Redesigning an antibody Fv against a bacterial lysozyme

The target is a lysozyme from Alphaproteobacteria, or possibly one domain of it.

Target sequence: MVSLACIELVKKFEGCRLESYRCPANVPTVGWGHTGREVHDGLEISQAQADAWLMEDLLEAEKDVRFLVGKHPVSENQMSALTSFQFNTGKLAGSTLLRKVCEGDFDGASNEFSRWVHASGKVLPGLVRRRAAEAELFESEDV

Starting Fv, numbered sequentially along each chain: VH: EVQLVESGGGLVQPGGSLRLSCAASGFTFSFLLLSWVRQAPGKGLEWVSVINQSGETYYADSVKGRFTISRHNSKNTLYLQMNSLRAEDTAVYYCARLLHSRHVWGQGTTVTVSS VL: DIVMTQSPSFLSASVGDRVTITCRASQGIRKNLAWYQQKPGKAPKLLIYAADSLQSGVPSRFSGSGSGTEFTLTISSLQPEDFATYYCQQTKQSRNRTFGQGTKLEIK

Structure prediction before any mutation:
């Protein structure tokens, strides 16, 4: 089950639109950045459908993170931060971030989030803020 | 230099068994996500199986229950045990380390299932 | 499983042509897509990762674009050594990284 902390973090950085639109890559998109065959021009959805698709997308990302981490212990907040990172980037596999998590170097792992702030060779301020929020969640104690 | 070298391919009859090996060198084996990918003659690439650093596995439906992926970290070796072989399992089998920008593929080993 | 569909299956073109190969995913994969080149008898070679990032050592005539469900590989000026089969692969899932069916590029 995807945590509330993960859902809230992703919603903070993903916009939600209930009418489909074309993203900058000209892909039909709706809800919390959801894409796929079911998304066509002119599609309108409810907030409940947008949230359901986000939950499905986050659940798949969490399954991948759990497989990549394996049996190494991580906290719920660490899992949530890694799930947000994987959802946004898809690049957790083979990363220094993952290696440090699997070594138990959680301070080093937390520092690795800030390296993932580029799009097309340029630092994006939105990604800087997003990685910082993910690192903060990764470092935080469970509530 | 990072290298993956497959071995153990050959001719086998339907219903038979075969064990493939993949020797890894030039990197730390214990922290890698390792895969088998196959390619039937004249056909495309098909993902077969993956194993994580903790030994957890996942399989394509076409081989589930018949194939077993495993690893021996101290020997830097990945294995694929293939049982109940069928004609459609005839392919070149590659082992691969699939890191985003740092992919490594072996040269492949050929398995032929024919009576 | 995420199904990857390539088009066209075969493409015939002349040296110097601009070539475009399309890959479509059955569900959104953001930019989690790789492109490979494979020549007969050889293992696949990574060209593009993360949909649009050029692998080190790959000629700049290769480029990738796309996000979500539709992706393209472009060769801006086809060279004789580009005769090969090209595959896309989704890299969204760590457990099941499926490939497209392939596109065979033949030089006229």
């Amino acid at each position: 089950m995807v945590s509330l902390a993960c859902i809230e973090l992703v919603k903070k950085f993903e916009g939600c639109r209930l009418e489909s639109y074309r993203c900058p890559a000209n892909v039909p998109t709706v809800g919390w950045g959801h894409t796929g065959r079911e998304v066509h021009d002119g599609l309108e959805i409810s907030q409940a459908q947008a949230d359901a698709w986000l939950m499905e997308d986050l659940l798949e990302a969490e399954k991948d993170v759990r497989f990549l981490v394996g049996k190494h212990p991580v906290s719920e907040n660490q899992m949530s931060a890694l799930t947000s990172f994987q959802f946004n980037t898809g690049k957790l596999a083979g990363s220094t971030l993952l290696r440090k998590v699997c070594e138990g170097d959680f301070d080093g792992a937390s520092n690795e989030f800030s390296r993932w702030v580029h799009a097309s060779g340029k630092v994006l301020p939105g990604l800087v803020r997003r990685r910082a929020a993910e690192a903060e969640l990764f470092e935080s104690e469970d509530v | 230099e990072v290298q993956l070298v497959e071995s153990g391919g050959g001719l086998v009859q339907p219903g038979g068994s075969l064990r493939l090996s993949c020797a890894a060198s030039g990197f730390t084996f214990s922290f890698l996500l390792l895969s088998w990918v196959r390619q039937a003659p004249g056909k495309g690439l098909e993902w077969v199986s993956v194993i994580n650093q903790s030994g957890e596995t996942y399989y394509a439906d076409s081989v589930k229950g018949r194939f077993t992926i495993s690893r021996h970290n101290s020997k830097n070796t990945l294995y694929l045990q293939m049982n109940s072989l069928r004609a459609e399992d005839t392919a070149v089998y590659y082992c691969a380390r699939l890191l985003h920008s740092r992919h490594v593929w072996g040269q492949g080993t050929t398995v032929t299932v024919s009576s | 499983d995420i199904v990857m569909t390539q088009s066209p299956s075969f493409l015939s073109a002349s040296v110097g042509d601009r070539v475009t190969i399309t890959c479509r995913a059955s569900q959104g994969i953001r930019k989690n897509l790789a492109w490979y080149q494979q020549k007969p008898g050889k293992a696949p070679k990574l060209l593009i990762y993360a949909a649009d990032s050029l692998q080190s050592g790959v000629p700049s005539r290769f480029s990738g674009s796309g996000s979500g469900t539709e992706f393209t590989l472009t060769i801006s000026s086809l060279q004789p050594e580009d005769f090969a089969t090209y595959y896309c692969q989704q890299t969204k899932q760590s457990r099941n990284r499926t490939f497209g069916q392939g596109t065979k590029l033949e030089i006229k």

Every structure and every effect on binding here is a computer prediction, not a measurement.

1. The first mutant is VH T57S, in CDR-H2, where the threonine only grazes the target's F67. After this swap, the Fv is predicted to hold the target more tightly than the starting design does, and S57 is kept. The serine grazes F67 too, so the changes lie elsewhere. VL N32 gains a hydrogen bond to the backbone of target T89 and packs against K91, while VL G28 and T69 lose contacts with target T35, and VL R30 loses its salt bridge to E14. That mixed exchange does not clearly explain the gain.

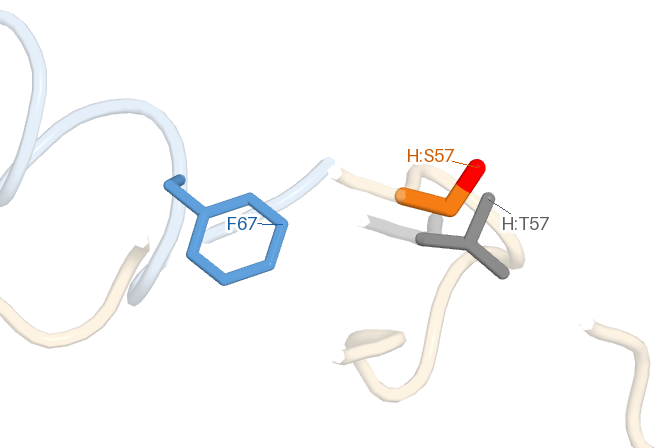
VH T57S beside target F67, with the old side chain in gray, the new one in orange and the target in blue. These views use one predicted model apiece and draw its polar contacts as dashes; a bond that most other predictions lack is treated as absent in the text.

2. Next is VH N52F, also in CDR-H2. The asparagine rests against target F67 and hydrogen-bonds to its backbone. Predicted affinity worsens sharply, and N52 stays. The mutant cannot be placed on the target with any confidence, so there are no new contacts to read. Phenylalanine cannot make that hydrogen bond, and its ring is probably too bulky for the spot.

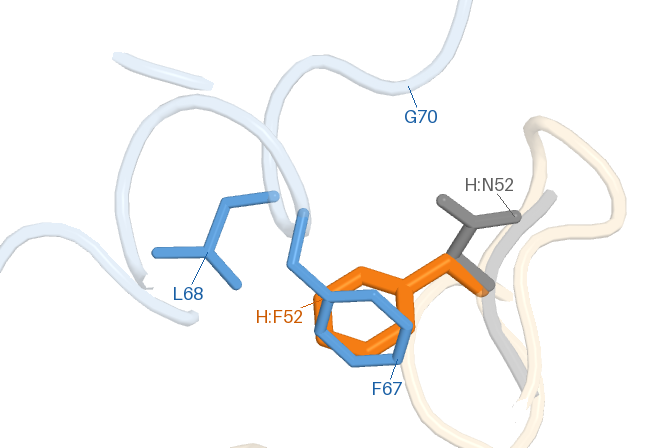
VH N52F laid onto the earlier design's pose, near target F67, L68 and G70.

3. VL K92R changes a CDR-L3 lysine that bonds to target Q86 through its own backbone. What it produces in the model is far tighter binding, and this mutant becomes the best design so far. The arginine side chain packs against target F87 and hydrogen-bonds to its backbone. Elsewhere, VL R30 recovers its salt bridge to E14 and VH R102 bonds to the backbone of G94, though VL R30 and N32 each give up a hydrogen bond. Since the charge is unchanged, the likely advantage is the reach and hydrogen-bonding geometry of the guanidinium group.

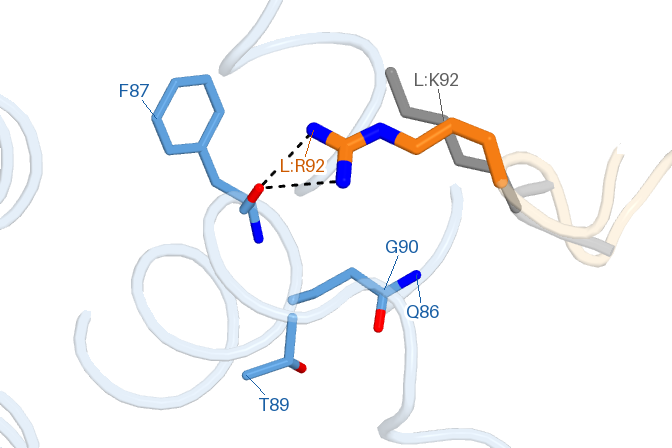
VL K92R with target Q86, F87, T89 and G90.

4. VL N32D alters a CDR-L1 asparagine that hydrogen-bonds to the backbone of target T89 and lies against G90. Computed binding deteriorates badly against the best design so far, so N32 is retained. The aspartate merely skims T89, G90 and K91. The two side chains are nearly the same shape, which points to chemistry: the amide can donate a hydrogen bond to a backbone carbonyl, whereas a carboxylate cannot and would be repelled.

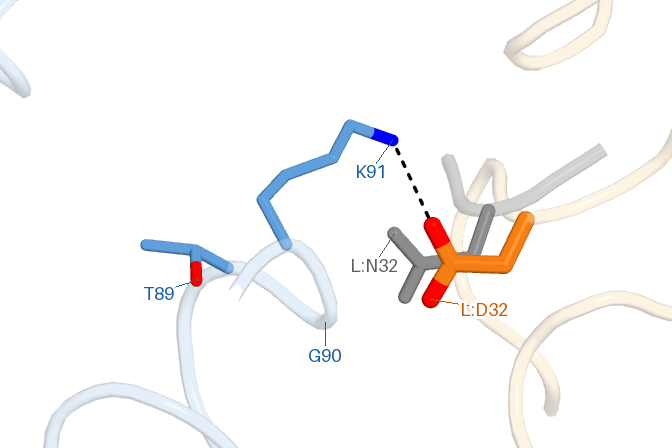
VL N32D next to target T89, G90 and K91.

5. VL G28S adds a side chain to CDR-L1 where glycine makes a backbone-to-backbone hydrogen bond with target T35. With it, the Fv is expected to hold on more loosely than the best design so far, and the swap is dropped. The serine packs against T35 and hydrogen-bonds to it, but the link between the main chains is gone. Glycine may allow a close approach that the new contacts cannot make up for.

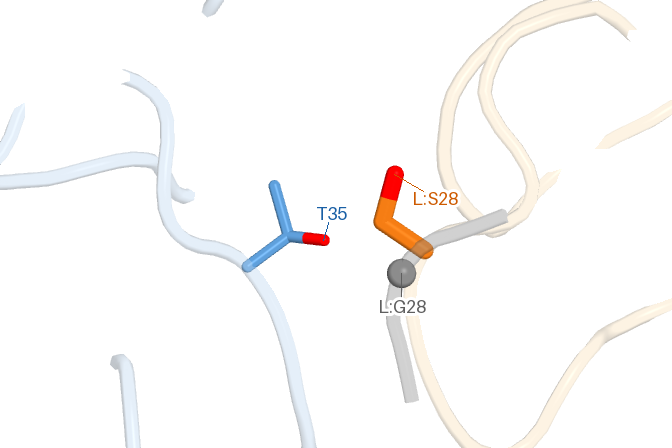
VL G28S alongside target T35.

6. VH E56D shortens an acidic CDR-H2 residue that leans on target F67. Predicted affinity is maintained, and with nothing gained, E56 stays. The aspartate still touches F67, so the exact length seems to matter little here.

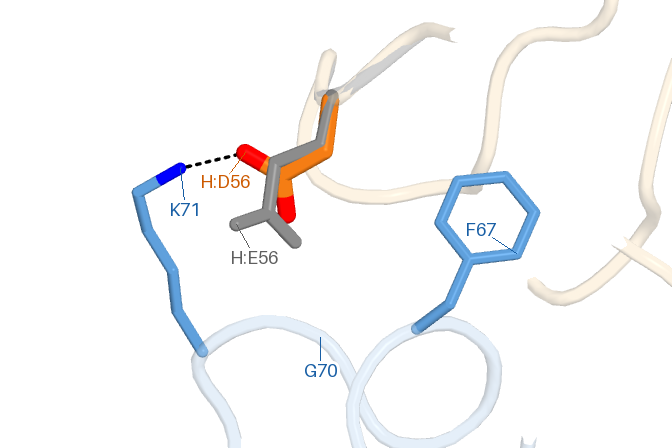
VH E56D near target F67, G70 and K71.

7. VH F31A removes a CDR-H1 ring that packs against target C102 and E103. The result is essentially unaltered binding in the model, and the swap is not adopted. The alanine makes no lasting contact, and the bond from VH R102 to target G94 also goes. Evidently neither that bond nor the ring's packing contributes much.

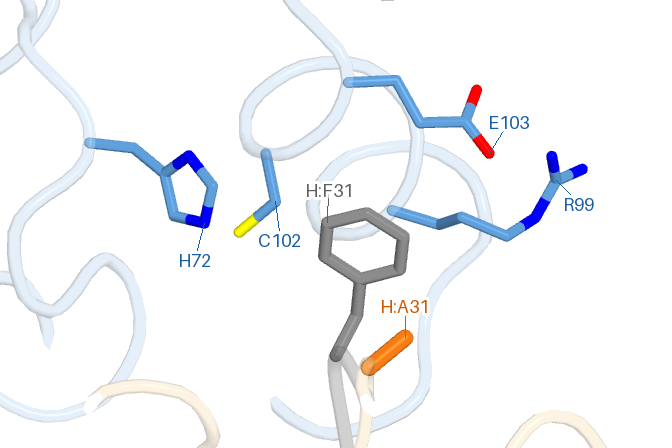
VH F31A facing target H72, R99, C102 and E103.

8. VL D52G takes away a CDR-L2 aspartate that has no persistent contact with the target. Computed binding holds steady, and the best design so far is unchanged. The glycine makes no contact either, as fits a position outside the interface. VL E70 picks up packing against target V27, to no apparent benefit.

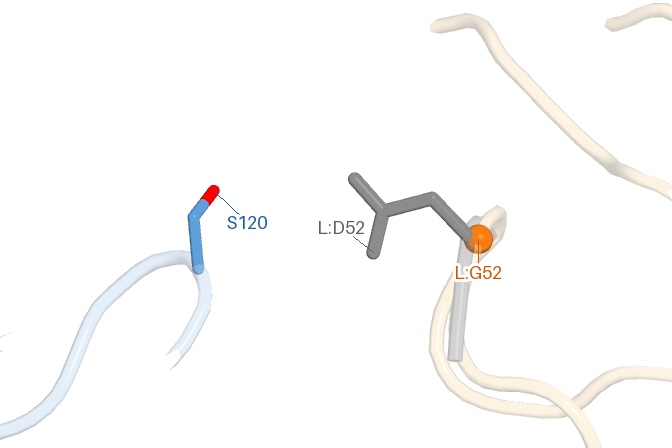
VL D52G with target S120.

9. VL R30Y replaces the CDR-L1 arginine that forms a salt bridge with target E14 and packs against F87. After the swap, the Fv is predicted to hold the target far more loosely than the best design so far, so R30 remains. The tyrosine only brushes F87 and N88, and a new backbone bond between VL S26 and target R37 does not compensate. A neutral, rigid ring presumably can neither pair with the acid nor lie along F87 as the flexible arginine does.

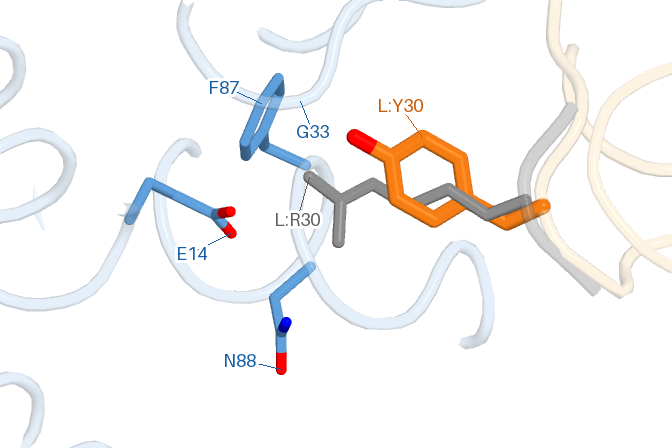
VL R30Y among target E14, G33, F87 and N88.

10. VH F31N puts a polar residue in place of the ring that sits against target C102 and E103. Modelled affinity stays about level, and F31 is left in place. The asparagine makes only glancing contact with H72, C102 and E103. Together with the alanine mutant, this suggests that the position asks little of its side chain.

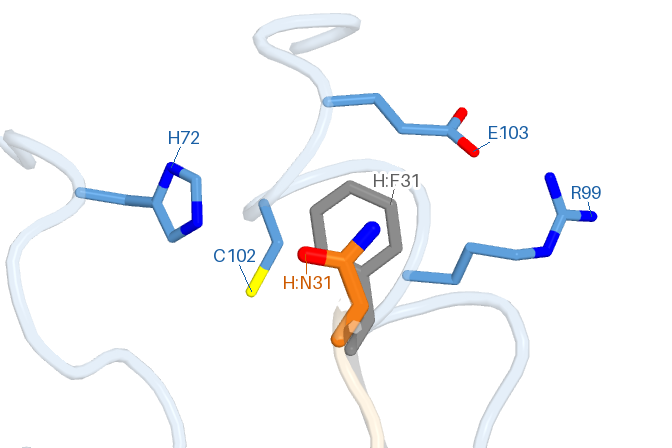
VH F31N opposite target H72, R99, C102 and E103.

11. VH Y58W enlarges a CDR-H2 aromatic that packs against target F67. This gives weaker predicted binding, and Y58 stays. The tryptophan finds no stable contact, and VH E56 also comes away from F67. The larger indole probably does not fit where the tyrosine lies, and unsettles its neighbor as well.

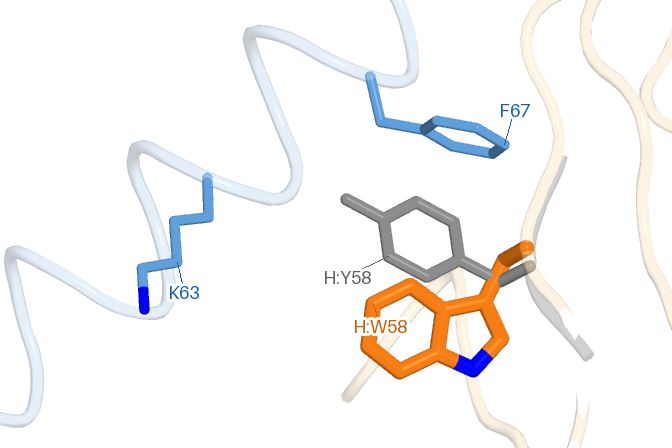
VH Y58W near target K63 and F67.

12. VH L32A trims a CDR-H1 leucine that makes no sustained contact with the target. Computed binding improves, making this mutant the best design so far. The alanine does not engage the target either, but CDR-H3 changes its grip. VH H100 trades a side-chain bond to the backbone of target A93 for a backbone-to-backbone one and packs against W116, while VH L99 leaves G94. VL R92 also gains a backbone bond to Q86, and VH E56 leaves F67. The effect looks indirect: a smaller side chain may let the neighboring loop settle differently.

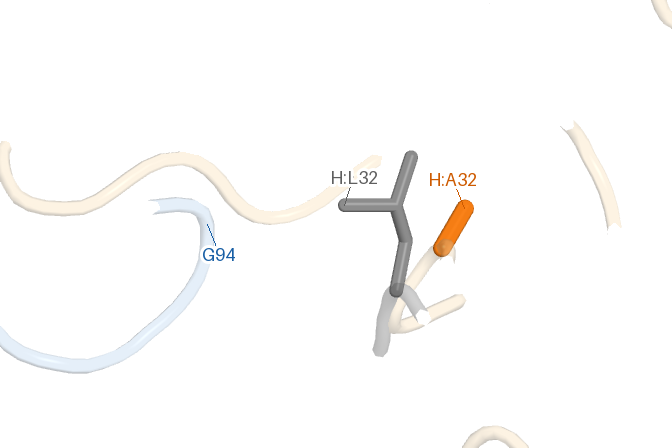
VH L32A with target G94.

13. VL R92N changes the arginine that now bonds to target Q86 through its backbone and to the backbone of F87 through its side chain. With this swap, the Fv is expected to hold on much more loosely than the best design so far, and R92 is kept. The asparagine makes neither bond and just grazes D64, Q86 and G90. VL R30 picks up bonds to the Q86 and F87 backbones, but VH H100 loses W116 and its main-chain pairing with A93, and VH L33 loses L68. Asparagine is probably too short to stand in, and the disturbance spreads to VH.

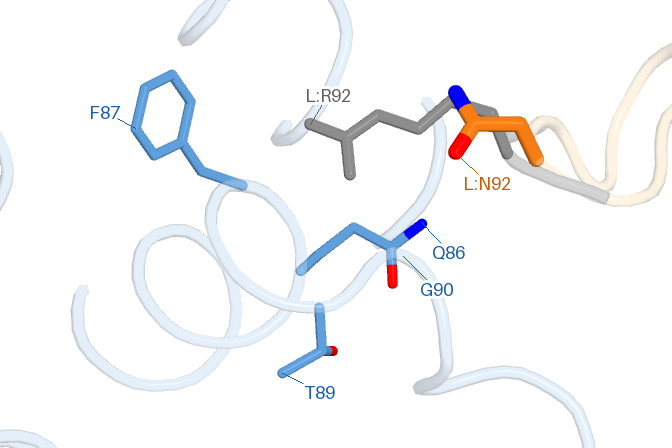
VL R92N beside target Q86, F87, T89 and G90.

14. VH R102G deletes a CDR-H3 side chain that, in the current design, has no dependable contact with the target. Predicted affinity is about the same, so the swap is not carried forward. The glycine makes no contact, and VH Q53 gains some packing against target C102. This arginine appears dispensable, in keeping with the loss of its earlier bond to G94 costing nothing in mutant 7.

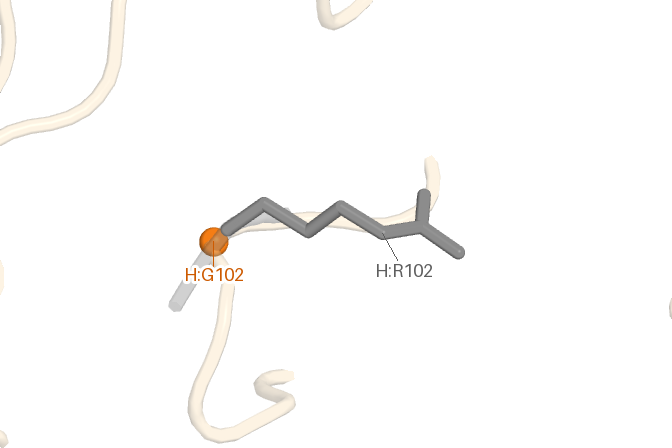
VH R102G, with no target residue close enough to be drawn.

15. VL R92M puts a long, uncharged side chain in place of the arginine bonded to target Q86 and F87. The modelled result is far weaker binding, and R92 stays. Methionine makes only faint contact with D64, Q86 and G90, and VH L33 and H100 lose the same contacts as in the asparagine mutant. So length alone seems insufficient, as do polarity and, judging by lysine, positive charge. Arginine probably succeeds by combining reach with a broad hydrogen-bond donor.

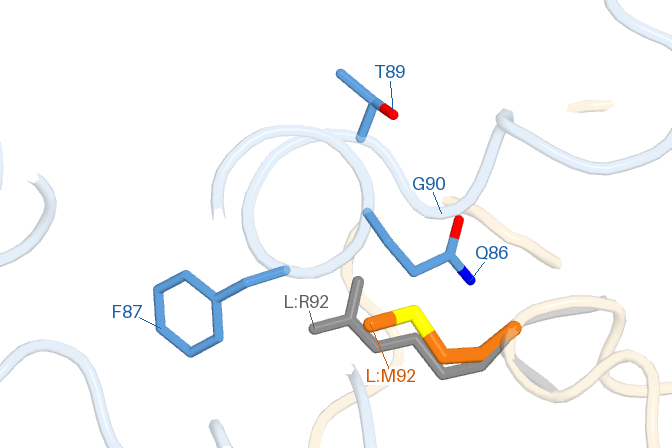
VL R92M against target Q86, F87, T89 and G90.

The best design overall is mutant 12, which carries VH T57S, VL K92R and VH L32A. It is predicted to bind far better than the starting Fv, with a confidently modelled interface.

Final sequence: VH: EVQLVESGGGLVQPGGSLRLSCAASGFTFSFALLSWVRQAPGKGLEWVSVINQSGESYYADSVKGRFTISRHNSKNTLYLQMNSLRAEDTAVYYCARLLHSRHVWGQGTTVTVSS VL: DIVMTQSPSFLSASVGDRVTITCRASQGIRKNLAWYQQKPGKAPKLLIYAADSLQSGVPSRFSGSGSGTEFTLTISSLQPEDFATYYCQQTRQSRNRTFGQGTKLEIK

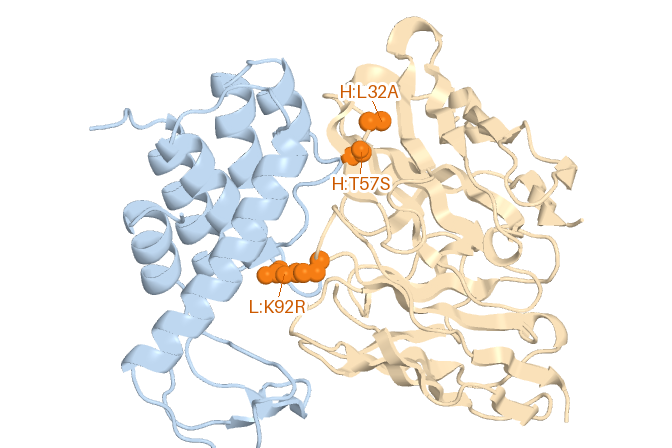
The final complex, with the target in pale blue, the Fv in pale orange and the side chains that differ from the start as orange spheres.

The predictions favor a binder that offers hydrogen-bond donors to the target's backbone from F87 to T89. That means arginine at VL 92 and asparagine at VL 32, supported by arginine at VL 30, which packs against F87 and pairs with E14. Around target F67 they favor a compact amide at VH 52 and tyrosine over tryptophan at VH 58. The model also has VH L33 and V50 packing on F67, VH H100 against target A93 and W116, and VL S94 and R95 meeting the acidic D64 and E60 patch, though none of these was swapped.

Small residues are preferred at VH 32 and 57, apparently for indirect reasons, and glycine beats serine at VL 28. VH 31, VH 56, VH 102 and VL 52 tolerate the swaps tried. The changes to avoid, by these predictions, are added bulk beside F67, an acid facing the T89 backbone, and giving up the arginine at VL 30 or VL 92.